# Fitting a minibinder to a deazaflavin-dependent oxidoreductase

A tryptophan on one of the target's helices was the landmark of this site, which also included a methionine-bearing N-terminal helix and several strand and loop residues. The target was an actinomycete deazaflavin-dependent oxidoreductase of the nitroreductase family, possibly a single domain of it, and the binder was 67 residues long.

Target sequence: MTDPRTMNTQMAARILGSPADPVPEAGYALRVVRTRGRRSGEPRDTPIGVTRLHDRHYLVSPDTGRDWVRNLAAAPECTVLAGGESRPCTAVPAAGEEAASVVSTYLNAVTVPWALRAFPVAPDAPVEEIAAHLGSIAVFRLEDRS

Starting binder: DLDDEGLSGENMSFEEFLDSAKEFFYEYVYDNFPPEEREEPISEFKKAVKSGNFEKILELFLFLINQ

Backbone model:
């Protein structure tokens, strides 16, 4: 078990095998997001934090080059999985004040130092400053698909 | 089958998962972090393992390989 794909498979299995607590408002929780691989068309399961703000759920990444980010950009249909639950979604790019507020929420909920350092803004940055950096940060709103 | 290693790429006991996760975490940090930045993630991972905080272990992995 020495490569990221195998490790993601094992982490996904652990997330799916455990009861899922609701995502806390202004916080995040671990989920598995199933995307369609943009080249292969095959399903790809990735453990990702899902952020909740004002009863909406979001995905956040400071690295738009991640495979799961690029997969969603090419094919926004995805499935959010946790425990025995399966939630078909469409990942809609968020922008402006909405996206900046989600990034602020994410940064203030995360306590892992290297995760925070991956962002071009500090957790206490004003929303206007965060909005100026959204070209390098992916934010998706998860919309129920059926 | 007596040739059972106790591991496959897909189904592991919790202890086997944890052992493989430790090996992967240390190797990944060694390969991907500059030397001066390695102690922090290794220390955080060791604390999570020692406390038995499985959710924290998964969180540290998420931020290591998927964020």
């Amino acid at each position: 078990m020495t490569d990221p794909r195998t490790m993601n498979t094992q982490m996904a299995a652990r997330i799916l095998g455990s009861p899922a607590d609701p995502v806390p408002e202004a916080g995040y929780a671990l989920r598995v997001v199933r995307t369609r691989g943009r080249r292969s068309g095959e399903p790809r399961d990735t453990p990702i934090g899902v952020t909740r703000l004002h009863d909406r759920h979001y995905l956040v990444s400071p690295d738009t080059g991640r495979d799961w980010v690029r997969n969603l950009a090419a094919a926004p249909e995805c499935t959010v999985l946790a425990g025995g639950e399966s939630r078909p979604c469409t990942a809609v790019p968020a922008a402006g004040e909405e996206a900046a507020s989600v990034v602020s929420t994410y940064l203030n909920a995360v306590t892992v130092p290297w995760a925070l350092r991956a962002f071009p803004v500090a957790p206490d940055a004003p929303v206007e400053e965060i909005a100026a950096h959204l070209g390098s940060i992916a934010v998706f709103r998860l919309e129920d698909r059926s | 089958d007596l040739d059972d290693e106790g591991l496959s790429g897909e189904n592991m006991s919790f202890e086997e998962f944890l052992d493989s996760a430790k090996e992967f975490f240390y190797e990944y940090v060694y390969d991907n972090f500059p030397p001066e930045e390695r102690e922090e993630p290794i220390s955080e991972f060791k604390k999570a393992v020692k406390s038995g905080n499985f959710e924290k272990i998964l969180e540290l992995f998420l931020f290591l390989i998927n964020q």

All structures and outcomes here were computed from predicted interfaces, and none was measured. Every replacement was made in the binder, starting from the running best.

## 1. Leu58Met/Leu62Ile

After Leu58Met/Leu62Ile, the binder was predicted to hold the target more tightly than the starting design did. Both positions lay in binder helix 4. Met58 kept the leucine's contacts with target Met11, Arg14 and Leu30 and also reached Ile15. Ile62 stayed against target Pro47 and Ile48 while adding Met11 and Leu30.

The reshaped side chains probably filled this largely hydrophobic patch more completely, though their contributions could not be separated. Both were carried forward.

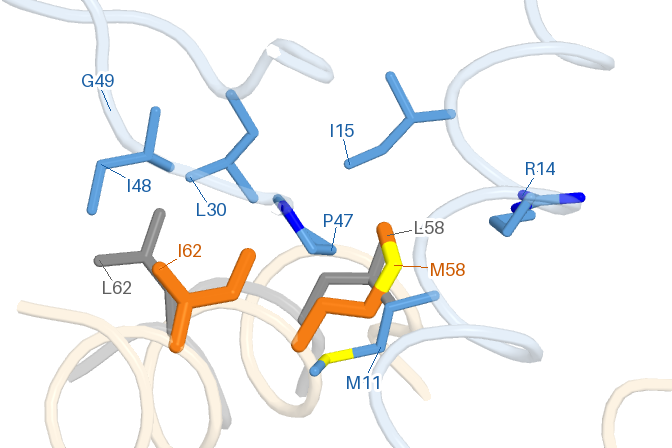
Leu58Met and Leu62Ile, with old side chains in gray and new ones in orange, among target residues in blue, including Met11, Ile15, Leu30 and Pro47. Dashes in these pictures mark polar contacts in a single prediction; the text counts only contacts that most of the models share.

## 2. Glu55Val/Phe61Leu

The predicted affinity of Glu55Val/Phe61Leu came out ahead of the running best. In helix 4, position 55 only grazed target Leu30 before and after, and Leu61 lay against target Met7 and Met11 as the phenylalanine had. These unchanged contacts did not explain the gain. The pair was kept.

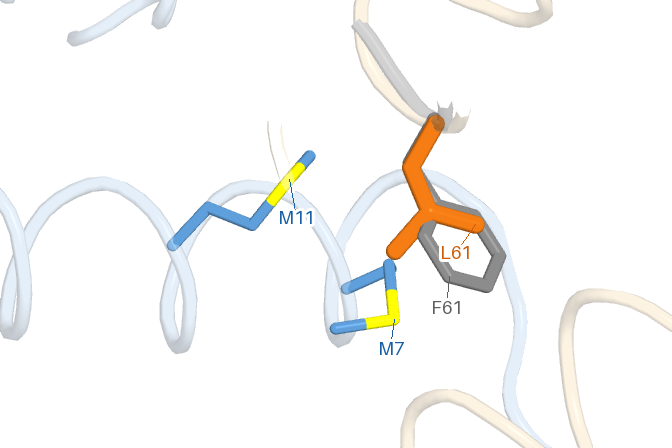
Phe61Leu beside target Met7 and Met11.

## 3. Ser20Leu/Leu64Trp

The Ser20Leu/Leu64Trp change hurt predicted binding. In helix 2, Ser20 had hydrogen-bonded to target Gln10, whereas leucine simply rested against Gln10 and Met7. In helix 4, Trp64 retained the contact with target Trp114 and added a backbone hydrogen bond to Arg66.

Nearby, binder Ile62 lost target Ile48, so the extra bulk may have disturbed neighboring packing. Neither replacement was kept.

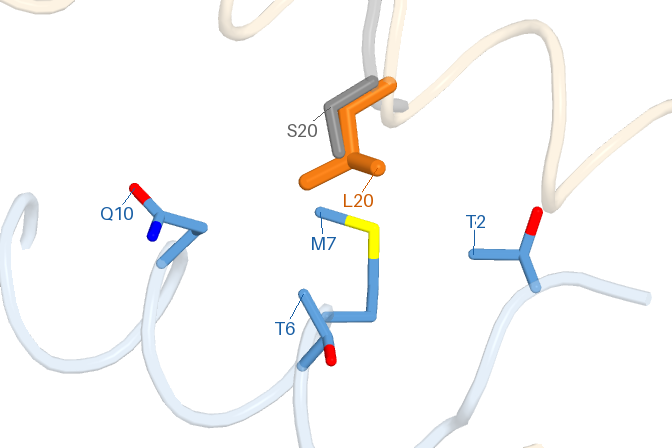
Ser20Leu near target Thr2, Thr6, Met7 and Gln10.

## 4. Glu59Ile/Leu60Phe

Glu59Ile/Leu60Phe produced far looser modelled binding than the running best. Ile59, in helix 4, still touched target Tyr28 and Leu30 but could not reproduce the glutamate's hydrogen bond to Tyr28. Phe60 stayed against target Val112 and Trp114, without the earlier backbone bond to the latter.

Depriving the tyrosine of a polar partner may have been costly, as may the larger ring at position 60. The variant was dropped.

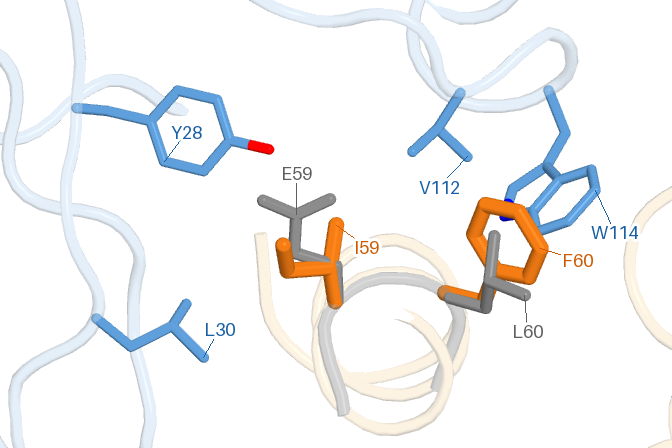
Glu59Ile and Leu60Phe with target Tyr28, Leu30, Val112 and Trp114.

## 5. Phe14Asp/Leu60Gln

The modelled interface after Phe14Asp/Leu60Gln was plausibly more stable. Phe14, in helix 2, had hardly reached target Arg14, but aspartate formed a salt bridge with it. Gln60, in helix 4, kept the contact with target Val112 while giving up the leucine's packing and backbone bond with Trp114.

The new charge pair was a likely source of the gain, although it was not tested alone. Both replacements joined the running best.

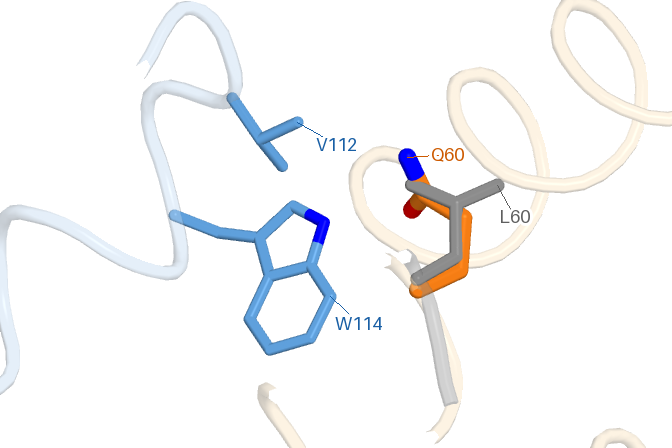
Leu60Gln beside target Val112 and Trp114.

## 6. Phe63Trp/Gln67Arg

The Phe63Trp/Gln67Arg variant was predicted to perform worse than the running best. Trp63, in helix 4, kept the phenylalanine's partners and added target Pro62, Tyr106 and Phe119. At the binder's C-terminus, Gln67 had hydrogen-bonded with target Ser61, Tyr106 and Ala115. Arginine preserved only the Tyr106 bond, making others with target Val60 and Arg66.

The two larger residues may have crowded the same corner, a reminder that more contact need not mean a better fit. The pair was set aside.

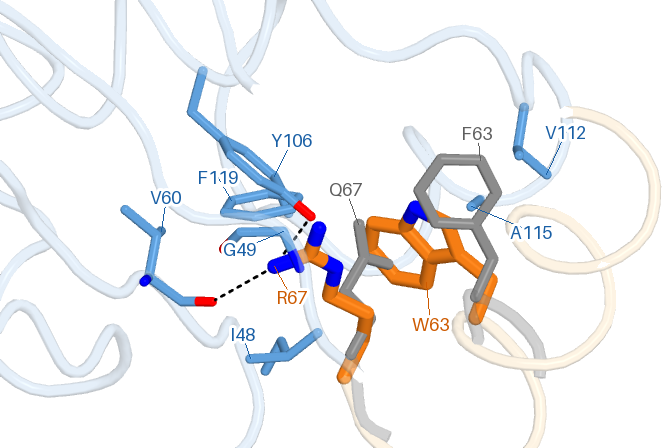
Phe63Trp and Gln67Arg among target residues including Val60, Tyr106, Ala115 and Phe119.

## 7. Leu64Ala/Asn66Ser

After Leu64Ala/Asn66Ser, the binder was expected to grip more loosely than the running best. Asn66, at the end of helix 4, had touched target Thr46 and hydrogen-bonded with Asn8, Pro47 and Trp68, while serine found no lasting partner. Ala64 only brushed target Trp114 and lost a backbone bond to Arg66.

Both side chains were probably too short to maintain the old arrangement, and neither was retained.

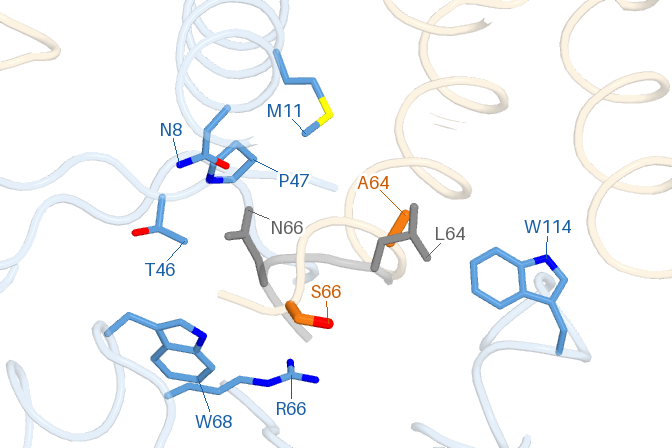
Leu64Ala and Asn66Ser with target residues including Asn8, Pro47, Trp68 and Trp114.

## 8. Phe24Val/Phe63Ala

The computed affinity of Phe24Val/Phe63Ala came out about even with the running best. Val24, in helix 2, kept target Thr2 and Met7 but lost Asp3 and Pro4. Binder Phe63 had touched target Val110, Val112, Trp114 and Ala115, of which alanine reached only the last.

Neither ring appeared essential, though new contacts, such as binder Ala21 with target Met7, may have compensated. The running best stayed unchanged.

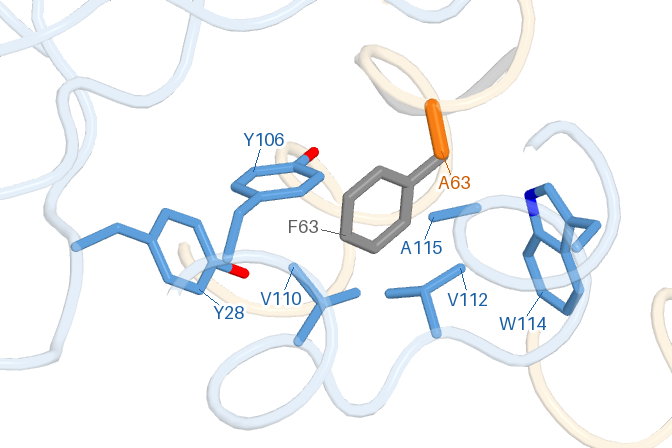
Phe63Ala facing target residues including Val110, Val112, Trp114 and Ala115.

## 9. Glu10Phe/Leu61Gln

The Glu10Phe/Leu61Gln change weakened predicted binding. Phe10, in a binder loop, settled against target Ala13, which the glutamate had only skimmed. Gln61 met the same target residues as leucine, Met7 and Met11.

A polar amide between two methionines probably paid a penalty for shedding water, although the loop replacement could also have contributed. Both were discarded.

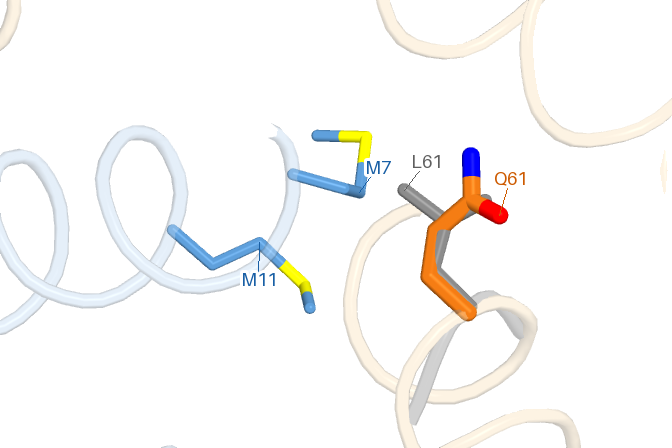
Leu61Gln beside target Met7 and Met11.

## 10. Phe63Val/Ile65Gln

Compared with the running best, Phe63Val/Ile65Gln gave looser computed binding. Val63 lost touch with target Val110. Further along helix 4, Gln65 gave up the isoleucine's contact with target Met7 and gained hydrogen bonds to Asn8 and the Pro4 backbone.

Since alanine had been tolerated at position 63, suspicion fell more on Gln65, whose new bonds may not have repaid the loss of a hydrophobic side chain. The variant was not kept.

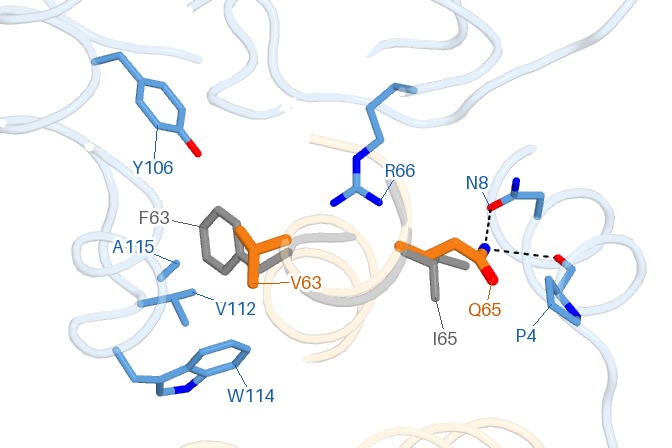
Phe63Val and Ile65Gln with target residues including Pro4, Asn8, Val112 and Trp114.

## 11. Glu27Leu/Ile65Val

The predicted interface after Glu27Leu/Ile65Val was plausibly as stable as before. In helix 2, Glu27 had lain against target Met1, whereas leucine made only a glancing contact with Thr2. Val65 lost target Met7 but kept Pro4 and the backbone bond to Arg66.

Valine and glutamine had both lost that methionine, suggesting that nonpolar character mattered more at position 65 than this particular contact. The running best stood.

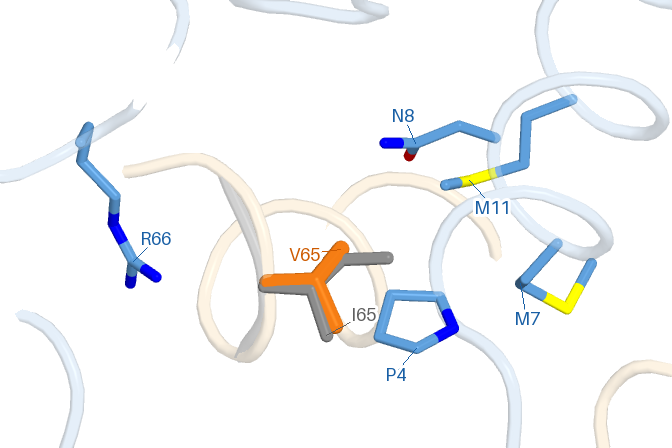
Ile65Val near target residues including Pro4, Met7 and Arg66.

## 12. Phe63Asn/Leu64Asp

In the prediction, Phe63Asn/Leu64Asp performed far worse than the running best. Asn63 left the phenylalanine's hydrophobic partners, touching target Leu30 and hydrogen-bonding to Gly49 and Tyr106. Asp64 lost target Trp114 and Arg66 and met Ala115 instead.

The binder shifted on the target, and its Glu40 lost the salt bridge to target Arg117. An amide and a charge were probably poor matches for the nonpolar surface around the tryptophan. The pair was rejected.

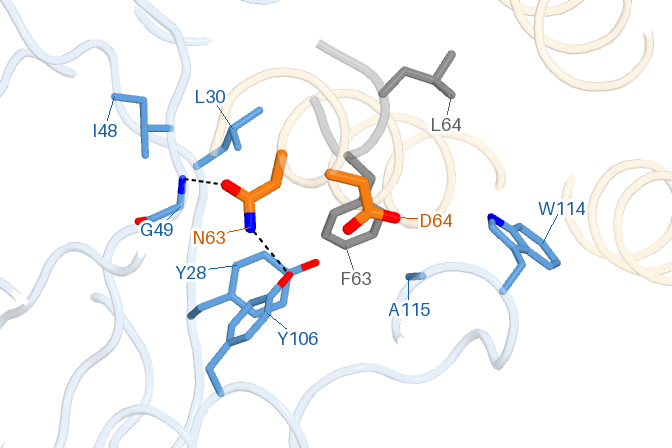
Phe63Asn and Leu64Asp among target residues including Leu30, Gly49, Tyr106 and Trp114.

## 13. Glu59Phe/Gln67Leu

After Glu59Phe/Gln67Leu, the modelled binder held on more loosely than the running best. Phe59 lay against target Tyr28, Tyr106 and Val110 but lacked the hydrogen bond to Tyr28. Leu67 touched target Ile48, Ser61 and Pro62 and made a backbone bond to Arg66, while all the glutamine's hydrogen bonds disappeared.

Hydrophobic contact apparently could not substitute for polar pairing at one or both positions. Neither replacement went forward.

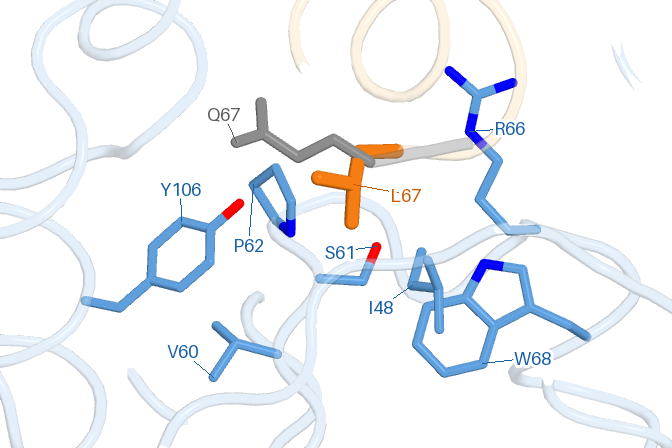
Gln67Leu with target residues including Ile48, Ser61, Pro62 and Tyr106.

## 14. Asn66His/Gln67Glu

The predicted affinity of Asn66His/Gln67Glu came out far behind the running best. His66 kept the bonds to target Asn8 and Trp68 but lost the one to the Pro47 backbone. Glu67 still bonded to target Tyr106, but exchanged Ser61 and Ala115 for Tyr28 and Gly49. Binder Glu59 meanwhile lost its own bond to target Tyr28.

Unlike an amide, a carboxylate cannot donate a hydrogen bond, and partly burying its charge may have added to the cost. The variant was dropped.

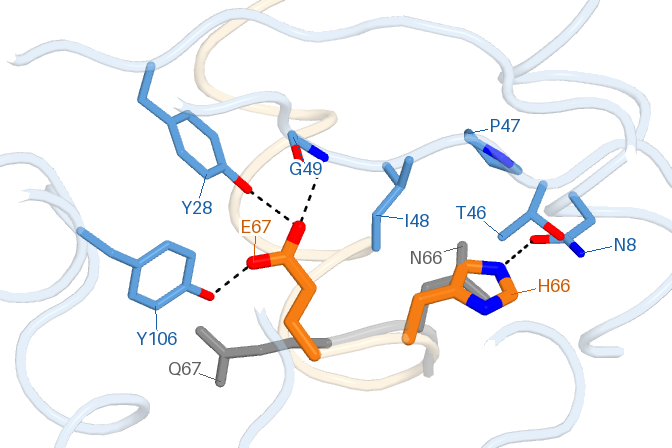
Asn66His and Gln67Glu with target residues including Asn8, Tyr28, Pro47 and Tyr106.

## 15. Phe54Trp/Asn66Ser

The Phe54Trp/Asn66Ser change hurt computed binding. In helix 4, Phe54 had rested on target Arg14, which tryptophan scarcely touched. Ser66 made only a backbone bond to target Arg66 in place of the asparagine's network.

A second setback with serine pointed toward a need for Asn66, though both variants carried another replacement. The running best was retained.

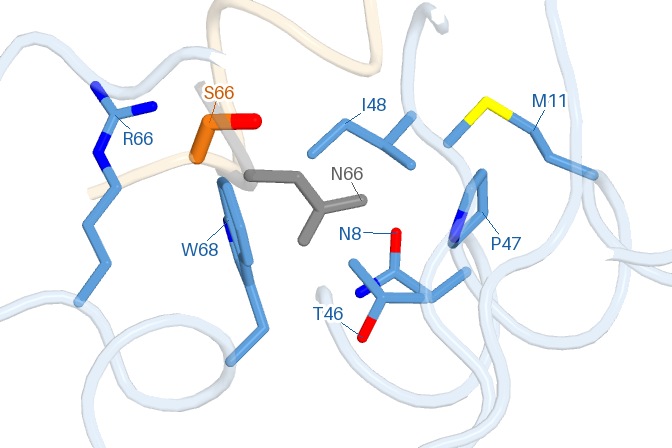
Asn66Ser among target residues including Asn8, Thr46, Pro47, Arg66 and Trp68.

## 16. Phe24Tyr/Glu59Lys

Phe24Tyr/Glu59Lys produced looser predicted binding than the running best. Tyr24 kept target Asp3, Pro4 and Met7 but lost Thr2. Lys59 remained against target Tyr28 and Leu30 without hydrogen-bonding to the tyrosine.

Every replacement of binder Glu59 had removed that bond and appeared in a poorer variant, which suggested a preference for an acceptor there. This pair was also left behind.

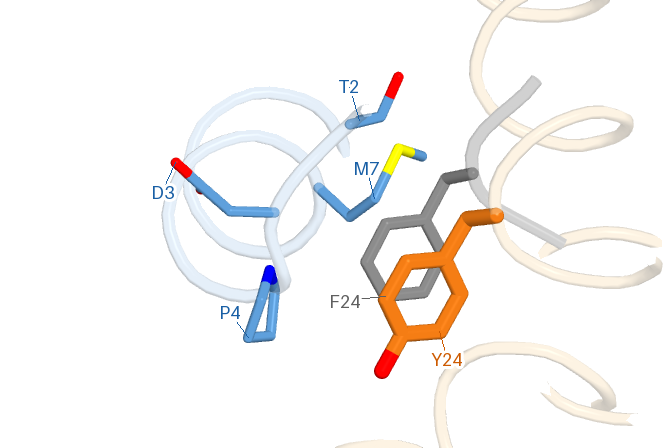
Phe24Tyr beside target Thr2, Asp3, Pro4 and Met7.

## The resulting design

The overall best was variant 5, which carried Phe14Asp/Glu55Val/Leu58Met/Leu60Gln/Phe61Leu/Leu62Ile. It was predicted to bind far better than the starting design, and its interface was modelled with confidence.

Final binder: DLDDEGLSGENMSDEEFLDSAKEFFYEYVYDNFPPEEREEPISEFKKAVKSGNFVKIMEQLIFLINQ

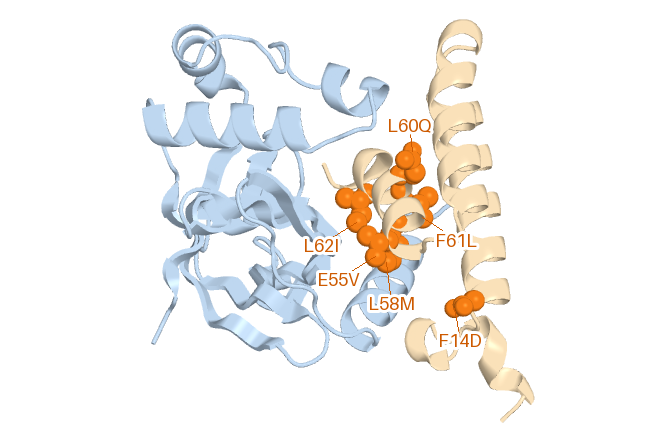
The final complex, with the target in pale blue, the binder in pale orange and side chains that differ from the start as orange spheres.

## What this target wanted from a binder

Binder helix 4 and the terminal residue carried most of the interface. The predictions favored nonpolar Met58, Leu61 and Ile62 around target Met11, leucine at position 64 against target Trp114, and isoleucine or valine at 65. They also favored specific polar groups: Glu59 for target Tyr28, and the amides of Asn66 and Gln67 for target Asn8, Tyr106 and nearby backbone. From the other helices, binder Asp14 and Glu40 paired with target Arg14 and Arg117.

Smaller nonpolar residues were tolerated at binder positions 24 and 63. The predictions argued against polar residues at 61 and 65 or at 63 and 64 together, against added bulk at 20 and 64 together, and against trading the hydrogen bonds at 59, 66 and 67 for other contacts. Because replacements came in pairs, each single-position preference remained an inference.